The target is a PPM-type phosphatase domain-containing protein from Bacteroidota.

Target sequence: MENMTDDKNFFILYKPKDIVSGDFYYALAHKPKHSTNELFYICTADCTGHGVPGALMSMLGISNLNESIIEKDVYEPHEILNHVRTGIIESLDSEDKNEENKDGMDCVLCAFDFKNNKLEFAAANNPLWIYRNGEMIEFKPDKMPVGKYHGELNSFTKQQVDLQKGDIVYSFTDGFADQFGGEKGKKFKYKPFQEILKKNAHQSMEEQKKILDTVFENWKGDLEQVDDVLVIGVKI

Starting minibinder sequence: GEDKFVIGRAILNTEEEKEEFLKIMVDGIKEEIAKRYKSFLDNAYSPKNPKTEKQKLKLLERLIRFLKAMKKLYNVVKEVLSQ

Here is the predicted structure of the unmutated complex.
């Protein structure tokens, strides 16, 4: 059985912009009460707001994830995101409508069942990518945040994947793709970001992290880092 | 296995960075509490839109839920600093 404490099976590239940030990752090994299997939860999240407001939202997000998974034994990712959304909305509920406040986060929450080679996940605005056999498969998110939203709030979609040996599950926030750089000072963008991942998918997890860090720093050059950078890869 | 979680929220390598992080987060929490308390007072005791006792209780319940959330948030801040 694979062990998520072995860094040969995953990498985390985390380059925060400032001491406080709105991006976070959350990782938890947890066995739900009526389950035979330990699940490995990984969440990559981009919280709304800049500076202090974003950092407060990220801490609230983490607090609600802990409550949902650990205290309330909500174990399916889509139900966890539903529960977290309710908690955030109820905590921040007020009589004053402030159209400038965006209360929530964009995220992907994965639950890995390595014993059965299954992945269950839920995605709020951010996609999930899986590299398999030379191709990058994109799983589209629900187009709503985890939090307050002016549109109709539906349940998050339960998404499932049967994993194959050699698959690499990539989750990330937008900081890598949004970085300005190069000779013309333009954004890196998602297509080149996907191509770098595909090109280097055969490398070890440690080498992929080093390559991404080098590519990012060379692209950025002397420019200011625009946003937090968070990229996670999990090899099956 | 045992339940474990890892928070990749910030990289705090020095005591100075930890102190700055704590100050920023505590000041932010204080500001949000102050704003929410003012909003509560303005809505619960508005002379232009008087509230029933049941309505005032609902507003108070919202404020209490918010304060509990800020306490939980502060506990997460402390956990980050202890890592």
């Amino acid at each position: 059985m694979e062990n998520m404490t072995d860094d040969k099976n995953f990498f985390i590239l985390y380059k925060p912009k400032d001491i406080v940030s709105g991006d976070f990752y959350y990782a938890l090994a947890h066995k739900p009460k009526h389950s035979t299997n330990e699940l490995f939860y990984i969440c990559t999240a981009d919280c709304t707001g800049h500076g202090v407001p974003g950092a407060l939202m990220s801490m609230l997000g983490i607090s609600n994830l802990n409550e949902s998974i650990i205290e309330k034994d909500v174990y399916e990712p889509h139900e966890i995101l539903n529960h977290v959304r309710t908690g955030i909305i109820e905590s921040l509920d007020s009589e004053d409508k402030n159209e400038e406040n965006k209360d929530g986060m964009d995220c992907v929450l994965c639950a890995f069942d390595f014993k059965n080679n299954k992945l269950e996940f839920a995605a709020a605005n951010n996609p999930l990518w899986i590299y398999r056999n030379g191709e990058m498969i994109e799983f589209k998110p629900d187009k709503m945040p985890v939090g307050k939203y002016h549109g109709e709030l539906n349940s998050f979609t339960k998404q499932q994947v049967d994993l194959q040996k050699g698959d690499i599950v990539y989750s990330f926030t937008d900081g890598f793709a949004d970085q300005f750089g190069g000779e013309k000072g333009k954004k890196f963008k998602y297509k080149p970001f996907q191509e770098i991942l595909k090109k280097n998918a055969h490398q070890s997890m440690e080498e992929q992290k080093k390559i991404l860090d080098t590519v990012f720093e060379n692209w950025k050059g002397d420019l200011e880092q625009v946003d937090d950078v968070l990229v996670i890869g999990v090899k099956i | 296995g045992e339940d474990k979680f890892v928070i990749g929220r910030a990289i705090l390598n020095t005591e100075e960075e930890k102190e700055e992080f704590l100050k920023i987060m505590v000041d932010g929490i204080k500001e949000e509490i102050a704003k929410r308390y003012k909003s509560f007072l303005d809505n619960a005791y508005s002379p232009k839109n008087p509230k029933t006792e049941k309505q005032k209780l609902k507003l108070l319940e919202r404020l209490i839920r918010f304060l509990k959330a800020m306490k939980k948030l502060y506990n997460v801040v402390k956990e980050v600093l202890s890592q």

Every structure and outcome here is a prediction, and none comes from a measurement.

## Variant 1: F5L

F5L, in the binder's strand, gives a predicted gain over the starting design. Like phenylalanine, leucine rests against the target's Tyr26 and Leu28, so this patch seems not to need an aromatic partner. The contacts do not show why leucine is preferred. This variant becomes the current lead.

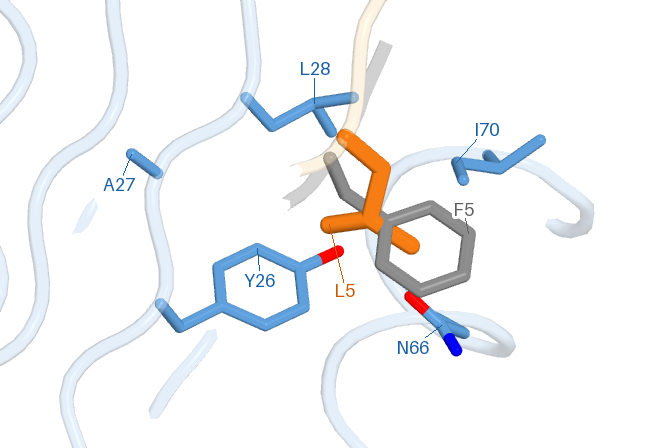
F5L beside the target's Tyr26 and Leu28, with the old side chain in gray, the new one in orange and target residues in blue. In every panel, a dashed line is a polar contact in that particular model; only those that persist from model to model count as bonds in the text.

## Variant 2: G8L

With G8L, predicted binding is far weaker than for the current lead. Gly8, in the binder's strand, forms a backbone hydrogen bond with the target's Tyr25, whereas the leucine variant cannot be placed reliably on the target. There is probably too little room for a bulky side chain where the strands pair.

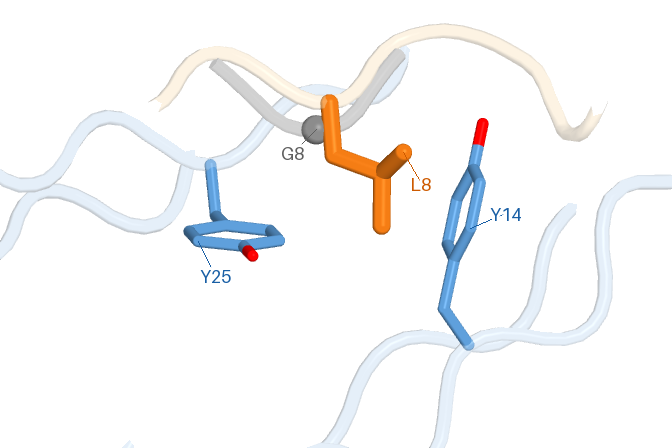
G8L with the target's Tyr14 and Tyr25.

## Variant 3: M25W

M25W, in the binder's first helix, ranks far worse. Met25 lies against a hydrophobic patch formed by the target's Val20, Ala55, Leu56 and Met59. With tryptophan, no dependable binding arrangement emerges, suggesting that its rigid rings cannot fit where the flexible methionine does.

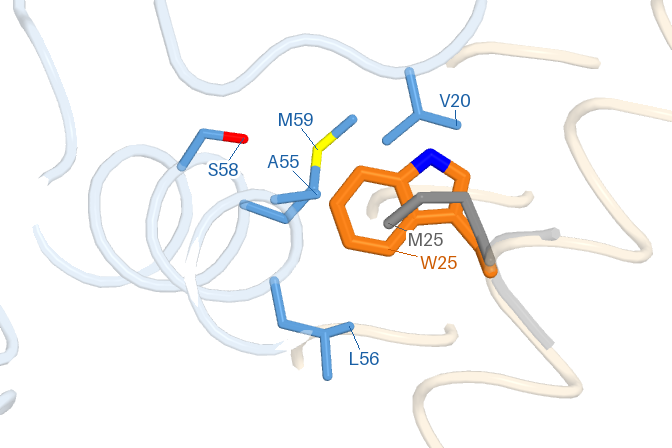
M25W among the target's Val20, Ala55, Leu56 and Met59.

## Variant 4: E17L

E17L, also in the first helix, brings a large predicted loss. Glu17 leans on the target's Ile19, which leucine only grazes, and the binder's Leu12 loses that contact too, although its Glu20 gains it. A more hydrophobic side chain does not necessarily pack better against a hydrophobic neighbor.

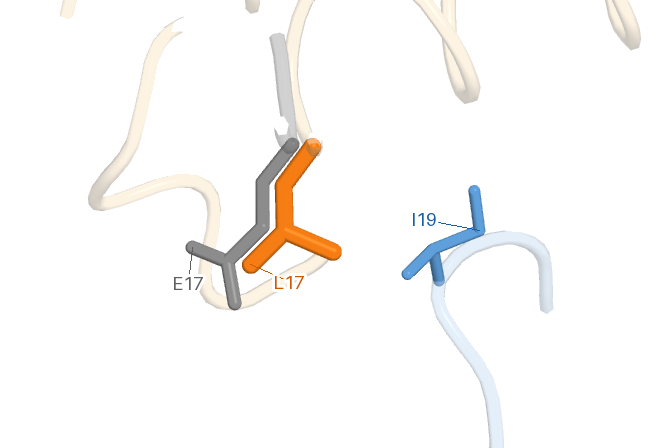
E17L next to the target's Ile19.

## Variant 5: M25L

The M25L variant is a much poorer predicted binder. Leucine loses methionine's contact with the target's Val20 and only brushes Ala55, Leu56 and Met59. Taken with the tryptophan result, this suggests that the patch needs the reach and flexibility of an unbranched chain. The current lead keeps Met25.

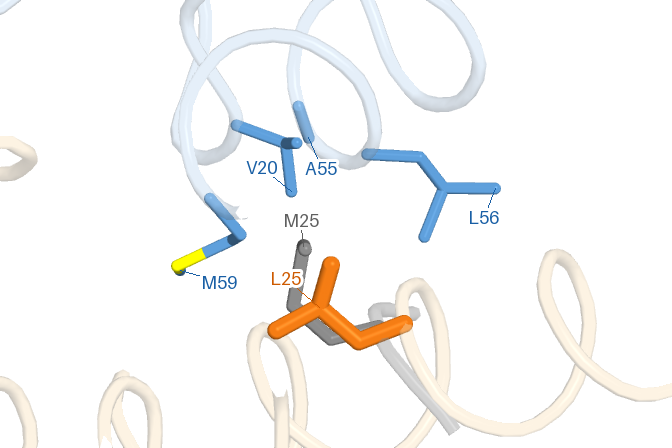
M25L with the target's Val20, Ala55, Leu56 and Met59.

## Variant 6: V80A

V80A, in the binder's second helix, makes predicted binding much weaker. Valine touches the target's Met59, while alanine makes no lasting contact, and the binder's Arg9 also loses touch with Met59. New contacts elsewhere apparently fail to make up for the poorer cover of this hydrophobic residue.

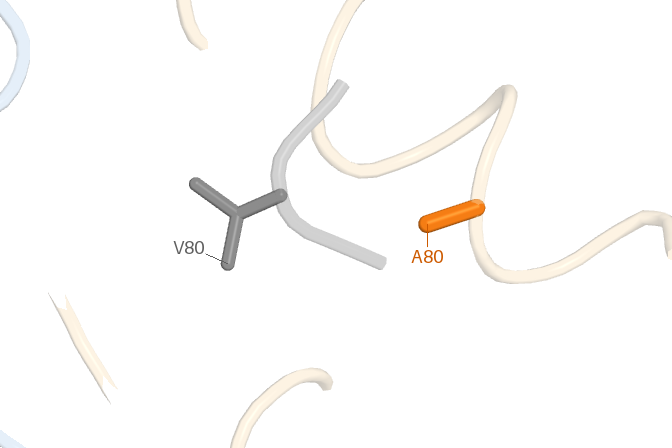
V80A, with the old binder superimposed on the new pose and no target residue near enough to be drawn.

## Variant 7: V76F

One helical turn away, V76F ranks worse than the current lead. Both side chains contact the target's Met59, Ile62 and Ser63, so the ring adds bulk without finding new partners. It may shift the binder, whose Arg9 loses hydrogen bonds to the target's Ser21.

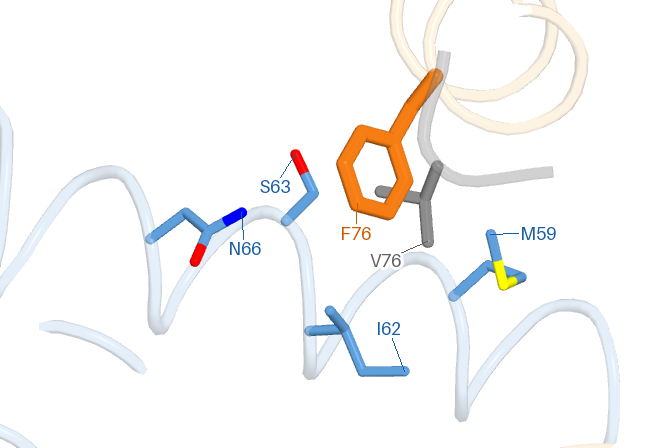
V76F near the target's Met59, Ile62 and Ser63.

## Variant 8: A10F

A predicted loss follows from A10F, in the loop after the binder's strand. Phenylalanine reaches the target's Val20, Ser21 and Met59, but alanine's backbone hydrogen bond to the target's Tyr14 disappears. The binder's Arg9 also gives up some contacts with Ser21 and Met59, so the ring may gain its place by disturbing the loop.

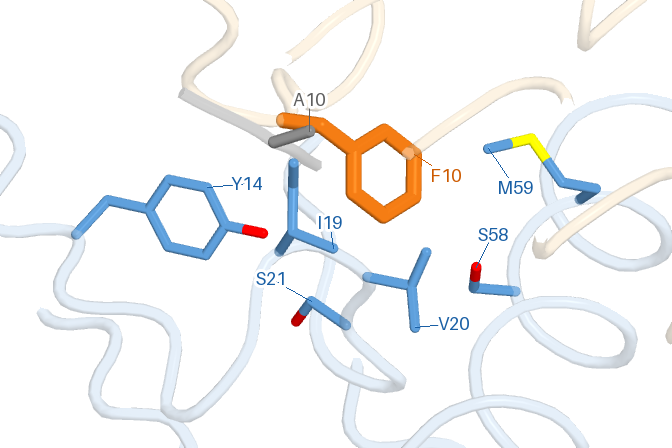
A10F with the target's Tyr14, Val20, Ser21 and Met59.

## Variant 9: D3E

D3E, just before the binder's strand, leaves predicted binding essentially unchanged. Glutamate preserves the charge, along with the hydrogen bond and packing to the target's His30. Losing contact with the target's Leu28 seems to matter little. The change is not kept.

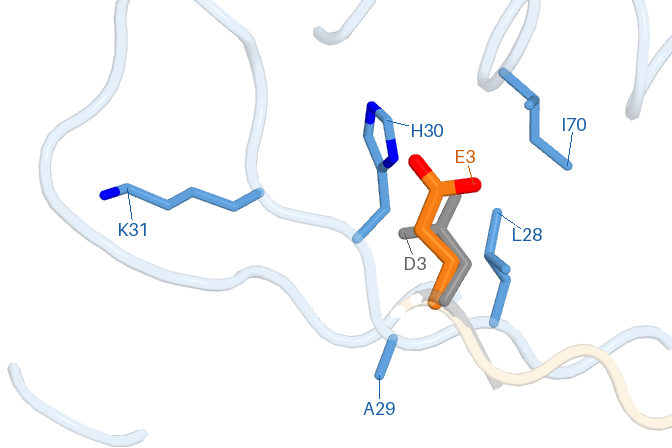
D3E beside the target's Leu28 and His30.

## Variant 10: D3R

Reversing the charge with D3R also ranks about level with the current lead. Arginine gives up the hydrogen bond to the target's His30 and lies against its Leu28 and Ile70. The position appears to tolerate either charge, and the binder retains Asp3.

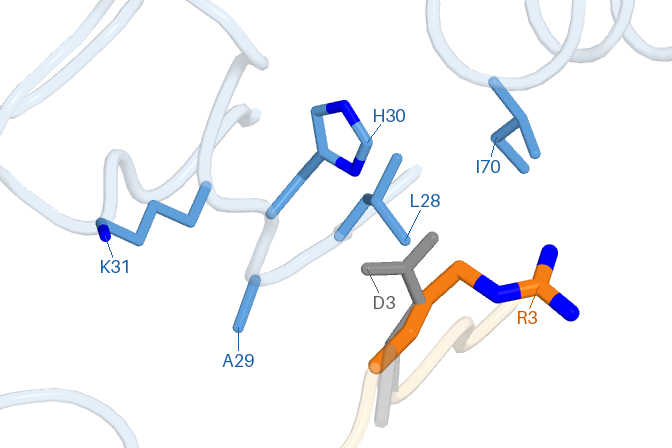
D3R near the target's Leu28, His30 and Ile70.

## Variant 11: E79Q

E79Q, in the second helix, yields a better predicted binder. Glutamate has no persistent target contact, and glutamine only skims the target's Asn66. Removing a negative charge may help, but the contacts do not explain the gain. The binder's Arg9 loses its backbone hydrogen bond to the target's Ser21, so that bond looks dispensable. The current lead is now F5L+E79Q.

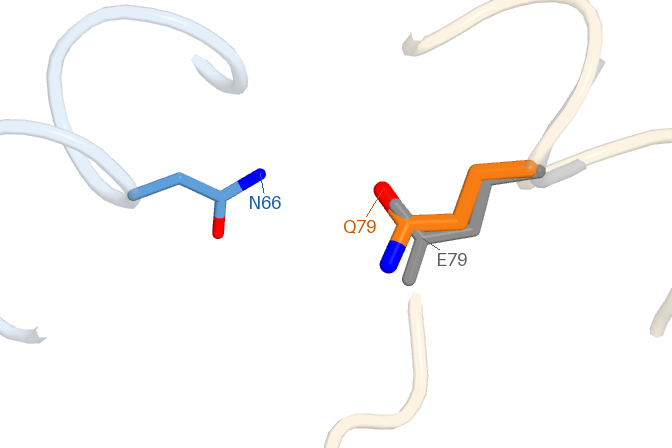
E79Q next to the target's Asn66.

## Variant 12: V80Y

V80Y ranks far worse than the updated lead. Tyrosine still touches the target's Met59, but contacts shift elsewhere, with the binder's Ile11 leaving the target's Tyr14 and Pro16. Since alanine also fares badly, size probably matters here: valine seems to reach Met59 without displacing the binder.

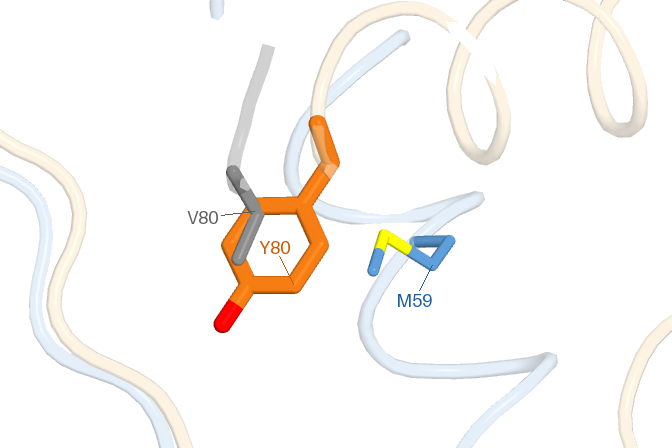
V80Y beside the target's Met59.

## Variant 13: V6G

In the binder's strand, V6G causes a large predicted loss. Val6 pairs through its backbone with the target's Ala27, and the glycine variant has no reliably modelled position on the target. Glycine could form the same hydrogen bond, but its flexibility probably undermines a strand that beta-branched valine supports.

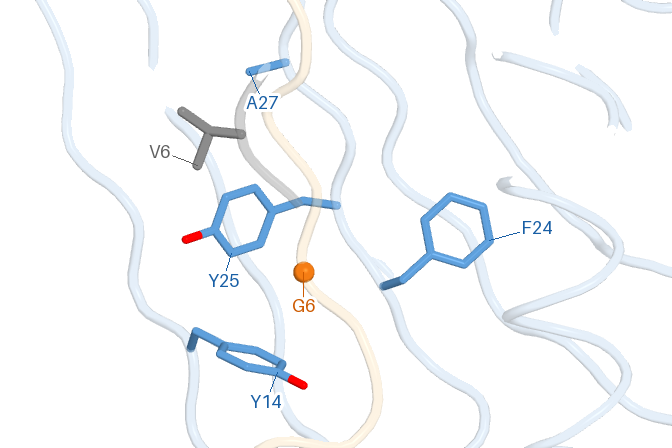
V6G, overlaid on the earlier design's pose, with the target's Tyr25 and Ala27.

## Variant 14: R62K

Predicted binding stays about the same with R62K, in the second helix. Lysine reproduces arginine's salt bridges to the target's Asp93 and Glu95, suggesting that either positive side chain suits this acidic loop. The current lead keeps Arg62.

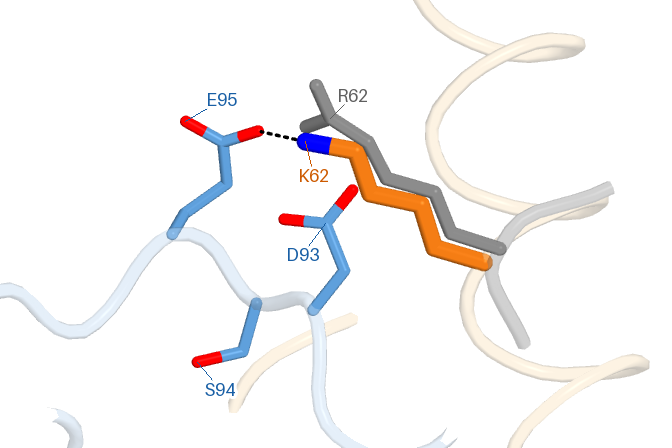
R62K with the target's Asp93, Ser94 and Glu95.

## Variant 15: L12Y

L12Y, in the loop before the first helix, makes a far poorer predicted binder. Leucine sits against the target's Ile19, with which tyrosine has only marginal contact. The binder's Ala10 and Ile11 also lose their hold on the target's Tyr14, so the larger ring may unsettle the surrounding loop.

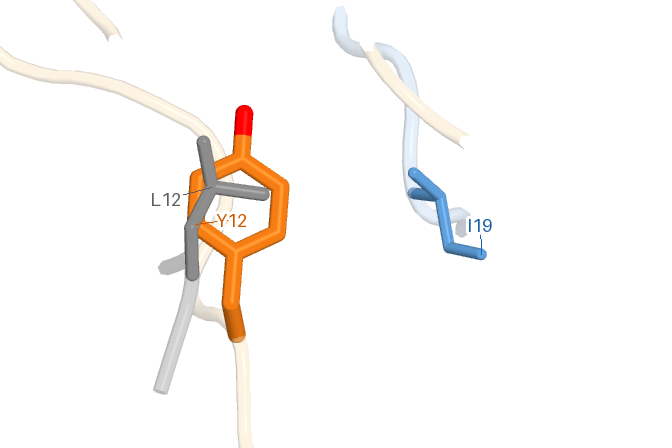
L12Y beside the target's Ile19.

## Variant 16: R9A

R9A, just after the binder's strand, brings a large predicted gain. Arginine contacts the target's Val20, Ser21, Ala55 and Met59 and forms hydrogen bonds with its Ser21 and Ser58. Alanine keeps only the backbone hydrogen bond to the target's Tyr14, while the binder's Ile24 gains contact with the target's Ile19.

A plausible reading is that burying a bulky, charged group without a salt bridge costs more than its contacts repay. The current lead becomes F5L+R9A+E79Q.

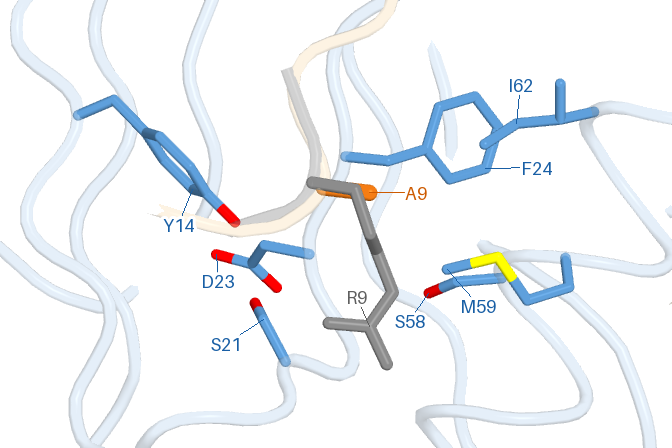
R9A among the target's Tyr14, Ser21, Ser58 and Met59.

## Variant 17: E32I

E32I, in the first helix, ranks about the same as the current lead. Glutamate rests on the target's Pro53, whereas isoleucine lightly touches its Leu56. The added hydrophobic surface seems to find little to cover, and the change is not carried forward.

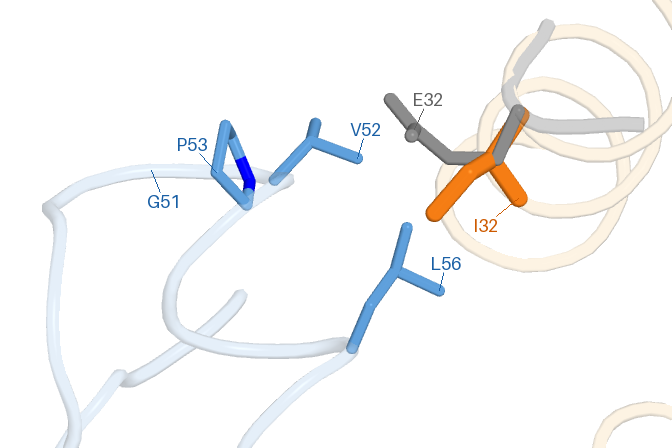
E32I near the target's Pro53 and Leu56.

## The final design

The best design overall is F5L+R9A+E79Q. It is a far better predicted binder than the start, and its interface is modelled with confidence.

Final sequence: GEDKLVIGAAILNTEEEKEEFLKIMVDGIKEEIAKRYKSFLDNAYSPKNPKTEKQKLKLLERLIRFLKAMKKLYNVVKQVLSQ

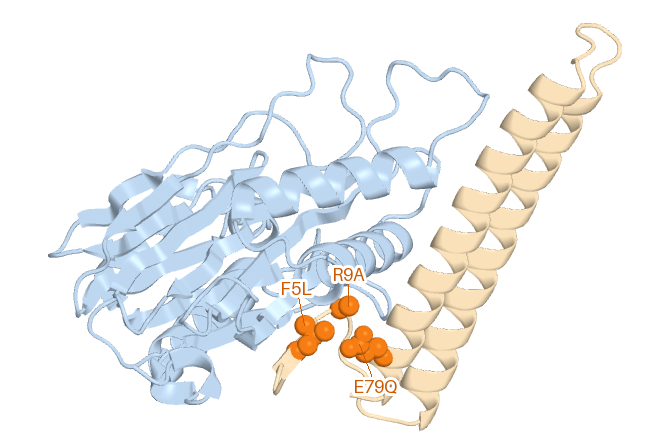
The whole final complex, with the target in pale blue, the binder in pale orange and the side chains changed by F5L+R9A+E79Q as orange spheres.

## What this target wants from a binder

The predictions favor a binder strand whose Lys4, Val6 and Gly8 pair with the backbone of the target's Ala29, Ala27 and Tyr25. They prefer leucine to phenylalanine at binder position 5, strand-forming valine at 6, glycine at 8 and small alanines at 9 and 10.

Around this strand, side-chain shape appears decisive. The binder's Leu12 and Glu17 suit the target's Ile19, and its flexible Met25 suits the target's Val20, Ala55 and Leu56. Compact valines at binder positions 76 and 80 are favored against the target's Met59.

Among the binder's polar positions, neutral glutamine is preferred to glutamate at 79, and arginine or lysine at 62 complements the target's acidic loop. Positions 3 and 32 tolerate the changes tried.

The predictions argue against aromatic rings at binder positions 10, 12, 25, 76 and 80, leucine at 8, 17 or 25, glycine at 6 and alanine at 80. They also disfavor arginine at 9, however well connected it looks.